# Mutations in a nanobody against a Sphingomonas PIN domain-containing protein

The target was a PIN domain-containing protein from Sphingomonas.

Target sequence: MSVVMDASAVLAILFGERGADVAAASARGARLSAVNLTEILEKIARRTGTCDAVLPTLAELKIDIVPFDQHQARLAADLKPQVGKNDSFADRACLSLALSCALPVVSADRAWVDLDIGVDIRMIR

Starting nanobody, numbered sequentially: QVQLVESGGGSVQAGGSLRLSCAASGVLSGVSLMGWFRQAPGKQREFVAAIFLRLGIKYYADSVKGRFTITRDNAKNTMYLQMDSLKPEDTAVYYCNALRRPDADDEEDYWGQGTQVTVSS

Modelled complex:
């Protein structure tokens, strides 16, 4: 069964962070919100001055990029009260994709451990 | 706690080749990205090439694609930059960089001393 990955899980794979092997095991057929793709592109560009290899790399990992649509927008707005003021829009975009697809989220972000929003959240570390 | 020592710089005529080396030592666990930056006089330091050590994925600046090749010898903890078809615009001090990132909250950048590359017309 496929999963949704957030930016932290994908970055862990790219940088070889602790938990990278766990994240990589879920990558084939995983979905990534285009909003979270923005975060990854910005992070890599800041480190290396270019993000040109990110999309080819995600394609080789068989990670599917999913556009942010109207249904997800409503889900993300509805999540605002439940996930608190510390969550970014990008976080809610990821969770809204997971809700819309009824898929678990794979993440490295420990702030998500205690969320009770109807999404199975799996930590890589 | 990562030490980087560059070598291989020098002077060549346009069209020539050089190979830069960066030997890494110290606490190497968690080093995730190694690369090269360069700085010409009066200009900002700019990205040249990098290699992500886990997946072996290589990134290059547009200005060097097809002419420069980054490689790594894991056994020697040494990264190389093969520079072919050199142009006067490639004249700069070249710096080796390593990013140690065992997780997202532990980022450490390490830099070498720099090695001069001069390409004459």
């Amino acid at each position: 069964m496929s999963v949704v990955m957030d930016a932290s899980a994908v970055l862990a794979i790219l940088f070889g962070e602790r938990g990278a092997d766990v994240a990589a095991a879920s990558a084939r057929g995983a979905r990534l919100s285009a909003v979270n793709l923005t975060e990854i592109l910005e992070k890599i560009a800041r480190r290396t001055g270019t993000c040109d290899a990110v999309l080819p790399t995600l394609a080789e990992l068989k990670i599917d990029i999913v556009p942010f649509d109207q249904h997800q927008a409503r889900l993300a707005a509805d999540l605002k009260p439940q996930v608190g003021k510390n969550d970014s829009f990008a976080d809610r975009a990821c969770l809204s994709l997971a809700l819309s697809c009824a898929l678990p989220v794979v993440s490295a972000d420990r702030a998500w451990v205690d969320l009770d929003i109807g999404v199975d959240i799996r930590m890589i570390r | 706690q990562v030490q980087l020592v560059e070598s291989g710089g020098g002077s060549v005529q346009a069209g020539g080749s050089l190979r830069l080396s960066c030997a890494a030592s110290g606490v190497l666990s968690g080093v995730s990205l190694m690369g090269w930056f360069r700085q010409a006089p009066g200009k900002q330091r700019e990205f040249v090439a990098a290699i992500f050590l886990r997946l072996g994925i290589k990134y290059y600046a547009d200005s060097v694609k097809g002419r420069f090749t980054i490689t790594r010898d894991n056994a020697k903890n040494t990264m190389y930059l093969q520079m072919d078809s050199l142009k006067p615009e490639d004249t700069a001090v070249y710096y080796c960089n390593a990013l140690r990132r065992p997780d997202a909250d532990d980022e450490e950048d390490y830099w070498g001393q720099g090695t001069q590359v001069t390409v004459s017309s």

All structures, and every gain, loss or retention of binding, were computed rather than measured.

## Step 1: R101K

R101K in the binder's CDR3 was predicted to be neutral for binding, and the starting design was retained. Like arginine, lysine lay against target F15 and formed a salt bridge with target E17. It lost the packing on E17 but avoided the like charge of target K43, changes that may have offset each other.

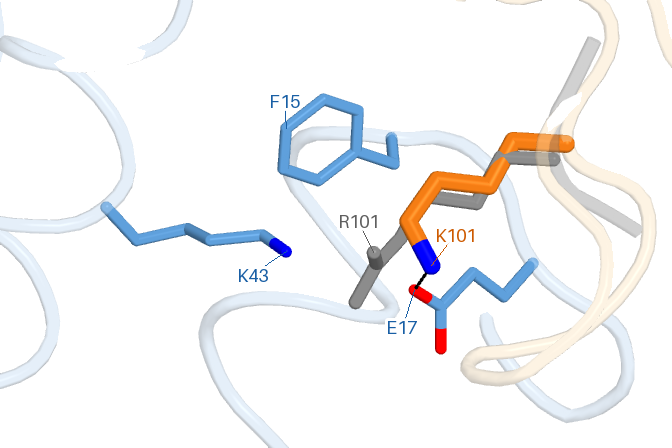
R101K beside target F15, E17 and K43, with the old side chain gray, the new one orange and target residues blue. In every panel, a dashed line is a polar contact in that particular model; the text follows the consensus of the predictions, so the two can differ.

## Step 2: S32A

Predicted binding worsened with S32A in CDR1, and the mutation was dropped. Alanine still touched target F15, but binder L99 and R101 lost their contacts with that ring, and R101 lost its salt bridge to target E17. The serine hydroxyl may help to position the loops around F15.

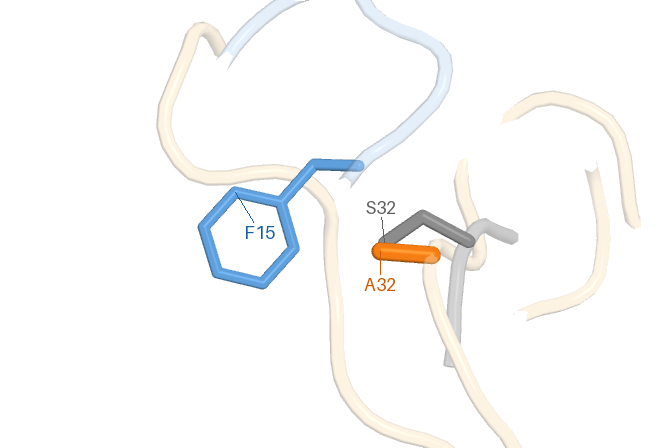
S32A beside target F15.

## Step 3: L33M

L33M in CDR1 was expected to leave the nanobody far better able to bind, and it became the best design so far. Methionine rested against target R47, as leucine had. Elsewhere, binder S32 gained a hydrogen bond to the backbone of target F15, binder F52 reached target T48, and binder D103 paired with target R125. The flexible, unbranched side chain probably let the surrounding interface settle more closely.

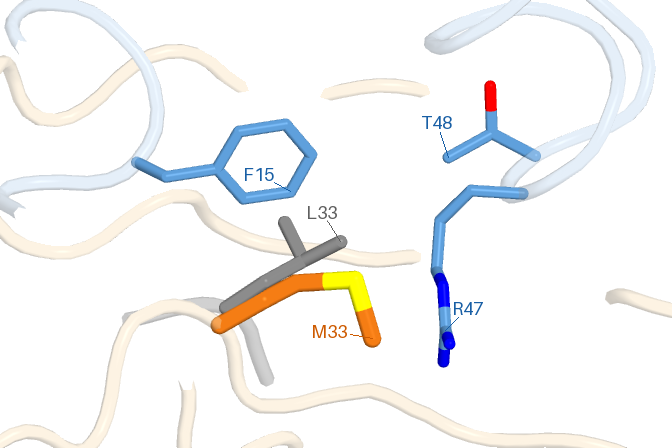
L33M with target F15, R47 and T48.

## Step 4: N97G

The computed verdict on N97G in CDR3 was strongly detrimental, so asparagine stayed. N97 only grazed target R47, and glycine made no lasting contact. Binder M33 shifted from target R47 to T48, and binder S32 lost its hydrogen bond, suggesting that N97 supported the interface indirectly.

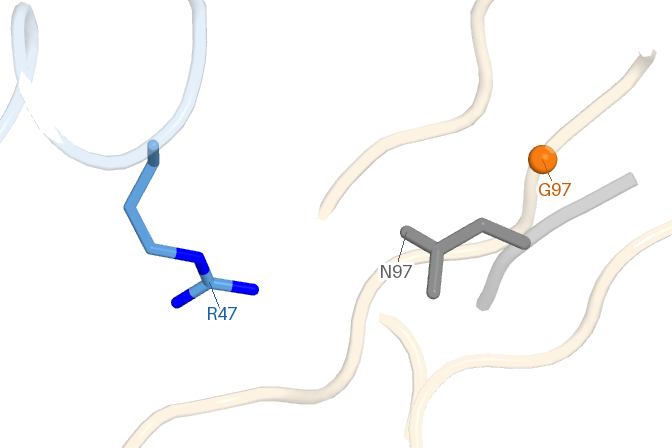
N97G near target R47.

## Step 5: R54F

Relative to the best design so far, R54F in CDR2 was predicted to be highly detrimental and was discarded. Phenylalanine kept the contacts with target G16 and A20 and added I13 and A24, but gave up the salt bridge to target D21. Binder S32 and P102 also lost hydrogen bonds to the target backbone. The extra nonpolar contact apparently could not make up for these polar interactions.

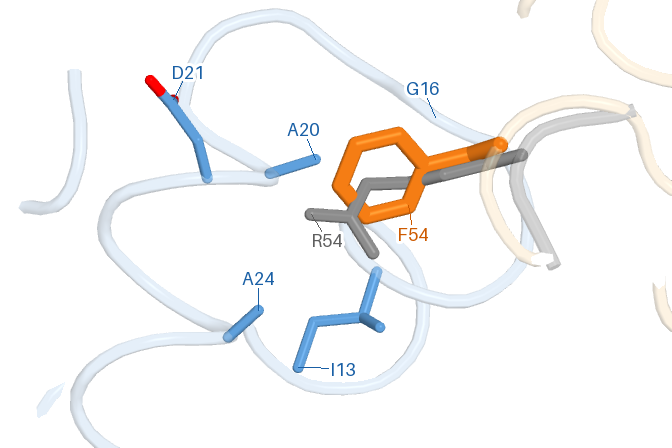
R54F among target I13, G16, A20, D21 and A24.

## Step 6: N97F

Modelled binding fell sharply with N97F, which was not kept. Where asparagine had lightly brushed target R47, the phenylalanine variant could not be placed reliably on the target. The ring may have been too bulky, but there were no dependable contacts to confirm this.

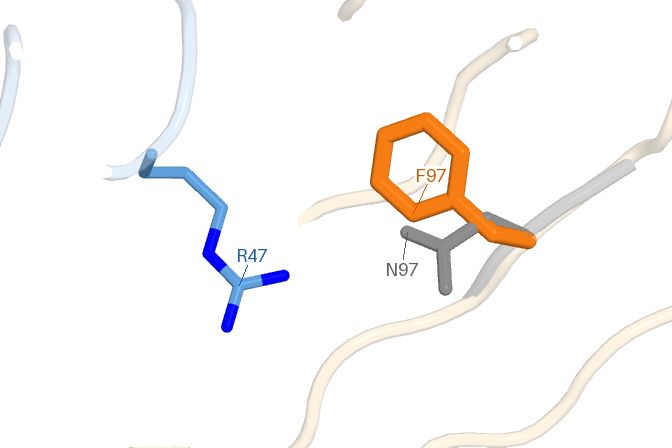
N97F near target R47, with the variant laid onto the earlier design's pose.

## Step 7: F52Y

F52Y in CDR2 was expected to leave the nanobody far less able to bind, and phenylalanine remained. F52 had nestled against target F15, I44 and T48, whereas the variant's binding geometry was uncertain. An added hydroxyl plausibly suited this largely nonpolar patch poorly.

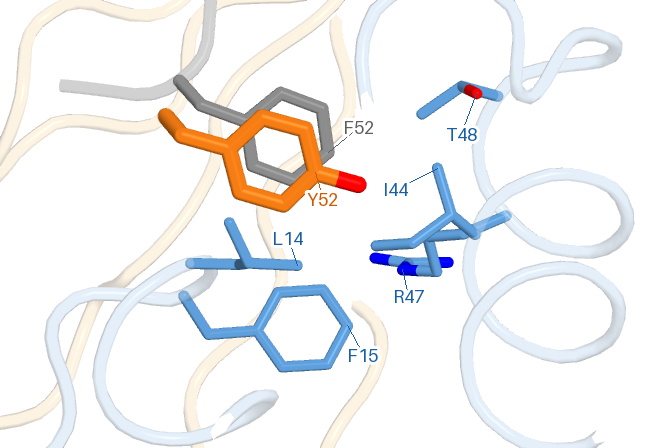
F52Y with target L14, F15, I44, R47 and T48.

## Step 8: G30Y

G30Y in CDR1 was computed to be beneficial and joined L33M in the best design so far. Glycine had made no persistent contact, while tyrosine lay against E17 and R18 in a target loop. Binder R54 also reached target I13. The ring probably helped by covering the long side chains of that loop.

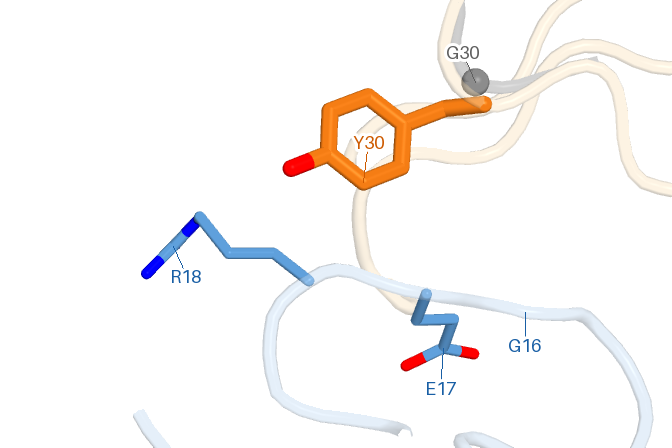
G30Y beside target G16, E17 and R18.

## Step 9: N97S

N97S was predicted to be very harmful to binding and was set aside. Serine lost the marginal contact with target R47, binder Y30 left target E17 and R18, and the hydrogen bond from binder S32 disappeared. Even a small polar substitute thus seemed unable to provide the support that asparagine gave.

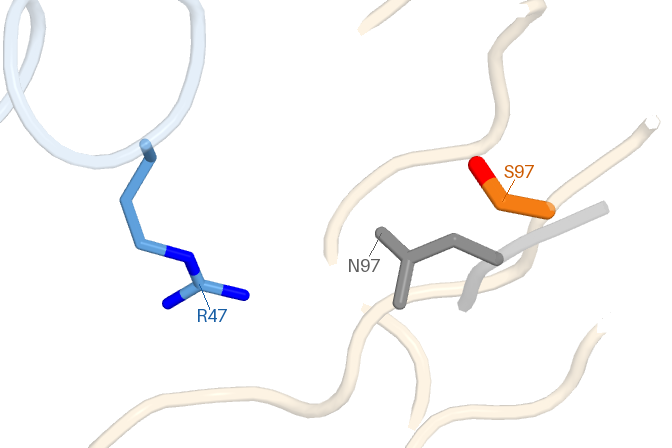
N97S near target R47.

## Step 10: Y59P

Predicted binding declined with Y59P in CDR2, so tyrosine was retained. Y59 had spanned target I44, T48, T50, C51 and A53. Proline instead met target P56 and T57, with the nanobody in a different pose. Either the loss of the broad aromatic ring or proline's backbone constraint could have been responsible.

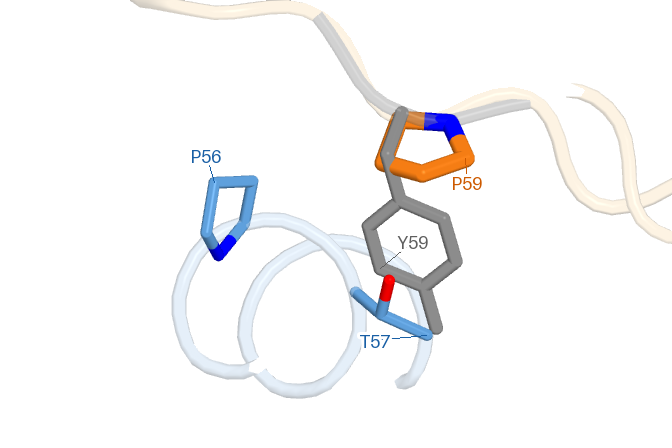
Y59P with target P56 and T57, the old binder laid onto the new pose.

## Step 11: R101M

R101M was expected to leave the nanobody about as able to bind, and it was not adopted. Methionine preserved the packing against target F15 and E17 while removing both the salt bridge to E17 and the like charge near target K43. A long side chain therefore appeared to matter more here than a positive charge.

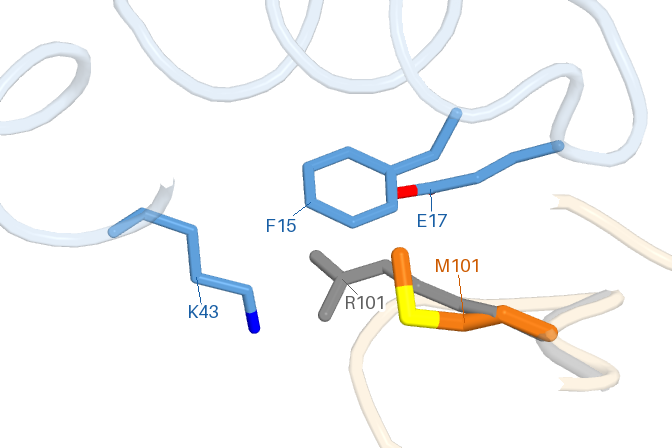
R101M beside target F15, E17 and K43.

## Step 12: L99Y

The computed effect of L99Y in CDR3 was inconsequential, and leucine stayed. Tyrosine touched the same target residues, F15 and R47, although binder M33 lost its contact with R47. The position seemed to accommodate a ring without profiting from it.

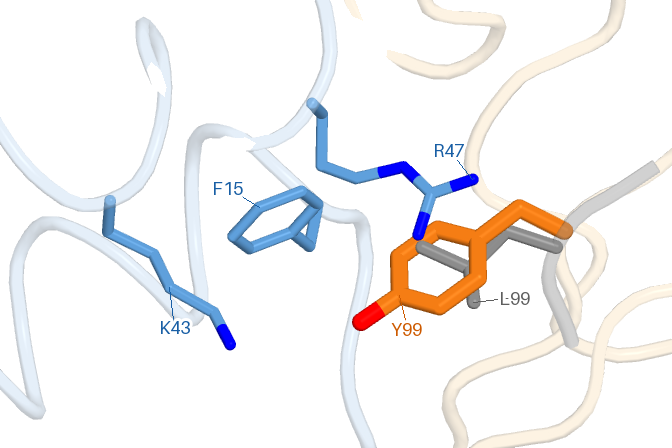
L99Y with target F15, K43 and R47.

## Step 13: R101N

R101N was predicted to be strongly detrimental and was rejected. Asparagine still touched target E17, with a hydrogen bond replacing the salt bridge, but no longer reached target F15. Because the tolerated lysine and methionine both retained F15, losing that contact was the likelier cause.

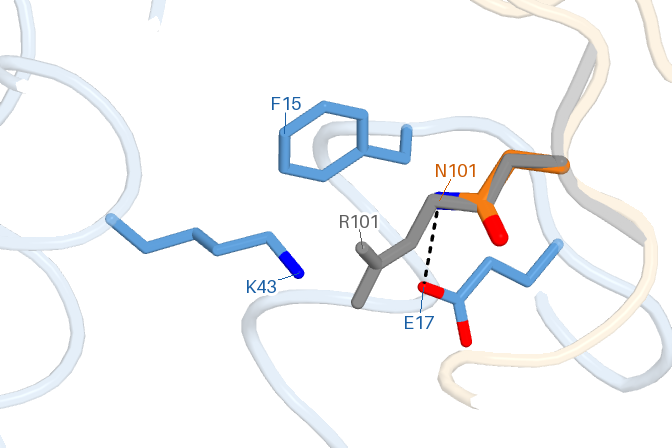
R101N beside target F15, E17 and K43.

## Step 14: Y30Q+R101N

Modelled binding worsened greatly with Y30Q+R101N, and neither mutation was kept. Glutamine only skimmed target R18, where tyrosine had covered E17 and R18, and binder N101 again missed target F15. Binder S32 also lost its hydrogen bond. Since R101N alone had fared very poorly, the share due to Y30Q was unclear.

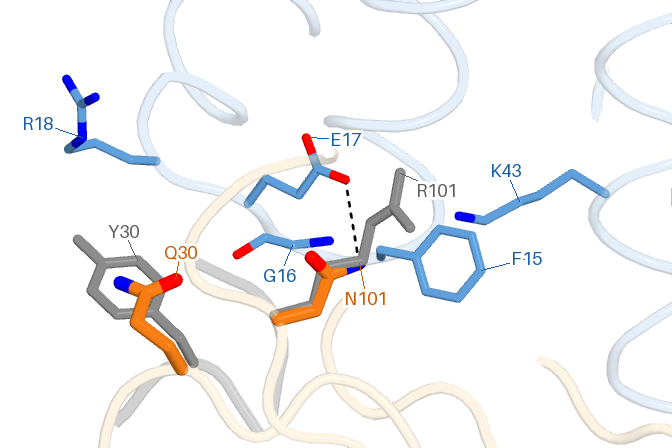
Y30Q+R101N with target F15, G16, E17, R18 and K43.

## Step 15: I57G

I57G in CDR2 was expected to leave the nanobody less able to bind and was dropped. Removing the side chain eliminated its contact with T57 on a target helix, and binder F52 lost target T48. New contacts from binder L55 and Y59 to target L61 and V54, respectively, apparently did not compensate.

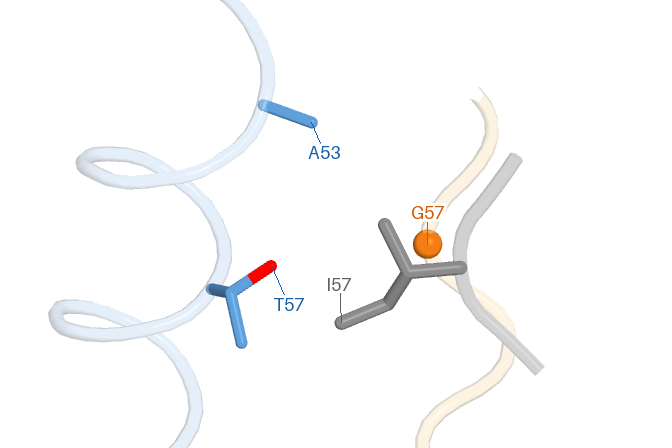
I57G near target A53 and T57.

## Step 16: R54Y+I57V

The computed verdict on R54Y+I57V was beneficial, and both mutations entered the best design so far. Binder Y54 kept the packing on target I13, G16 and A20, and replaced the salt bridge with hydrogen bonds to the side chain and backbone of target D21. Valine preserved the contact with target T57, while binder L55 gained target I13 and L61. The contrast with R54F suggested that the hydroxyl mattered, but neither mutation was tested alone.

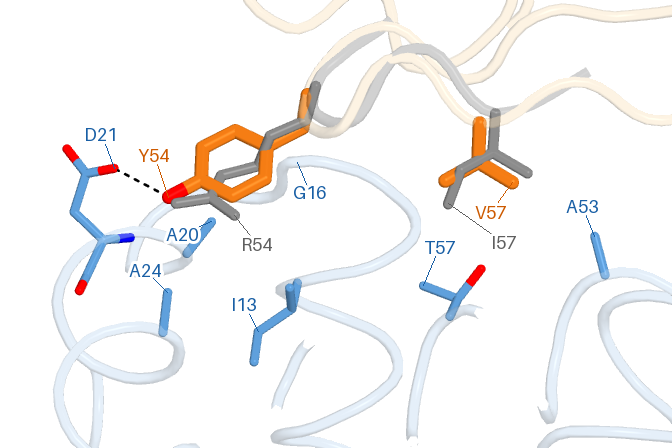
R54Y+I57V with target I13, G16, A20, D21, A24, A53 and T57.

## Step 17: F52W+R101F

F52W+R101F was predicted to be highly detrimental relative to the best design so far and was discarded. Tryptophan retained target F15 and T48 but exchanged I44 for R47. Phenylalanine at binder position 101 touched target F15 but lost E17. Binder Y30 also lost target E17, and binder L99 lost target F15. The rings may have crowded this region, though their effects could not be separated.

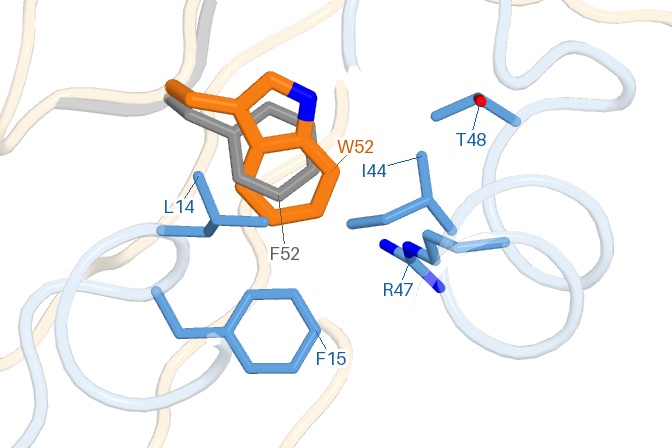
F52W with target L14, F15, I44, R47 and T48.

## Step 18: Y54L+Y59W

Predicted binding dropped steeply with Y54L+Y59W, and the pair was not carried forward. Leucine retained target I13 and G16 but lost A20 and the hydrogen bonds to D21. Tryptophan covered the same target residues as Y59, although binder F52 lost target T48. The contacts pointed toward Y54L without excluding a cost from Y59W.

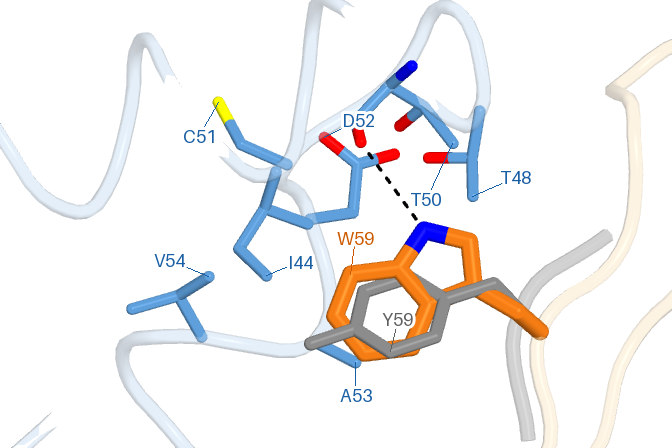
Y59W with target I44, T48, T50, C51, D52, A53 and V54.

## G30Y+L33M+R54Y+I57V and the target's preferences

The best design overall carried G30Y+L33M+R54Y+I57V. It was predicted to bind far better than the starting nanobody, and its interface was modelled with confidence.

Final sequence: QVQLVESGGGSVQAGGSLRLSCAASGVLSYVSMMGWFRQAPGKQREFVAAIFLYLGVKYYADSVKGRFTITRDNAKNTMYLQMDSLKPEDTAVYYCNALRRPDADDEEDYWGQGTQVTVSS

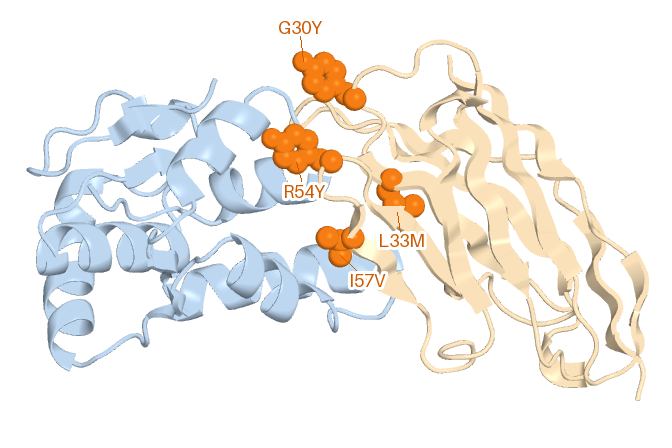
The whole final complex, with the target pale blue, the binder pale orange and side chains that differ from the start as orange spheres.

The predictions favored a binder that surrounded target F15 with serine at position 32, phenylalanine at 52, leucine or tyrosine at 99, and a long, flexible side chain at 101, charged or not. In CDR1, they favored methionine at 33 against target R47 and tyrosine at 30 over target E17 and R18. In CDR2, they favored a residue at 54 that could both pack and make polar contact with target D21, a branched aliphatic residue at 57, and tyrosine at 59. Salt bridges from binder K65 to target D52, D103 to target R18 and R125, and D109 to target R47 were also present, although those positions were never varied.

The predictions argued against replacing binder N97, despite its minimal contact, and against alanine at 32, tyrosine at 52, glycine at 57, proline at 59 or asparagine at 101. They also disfavored a purely nonpolar side chain at 54, which gave up the polar contact with target D21.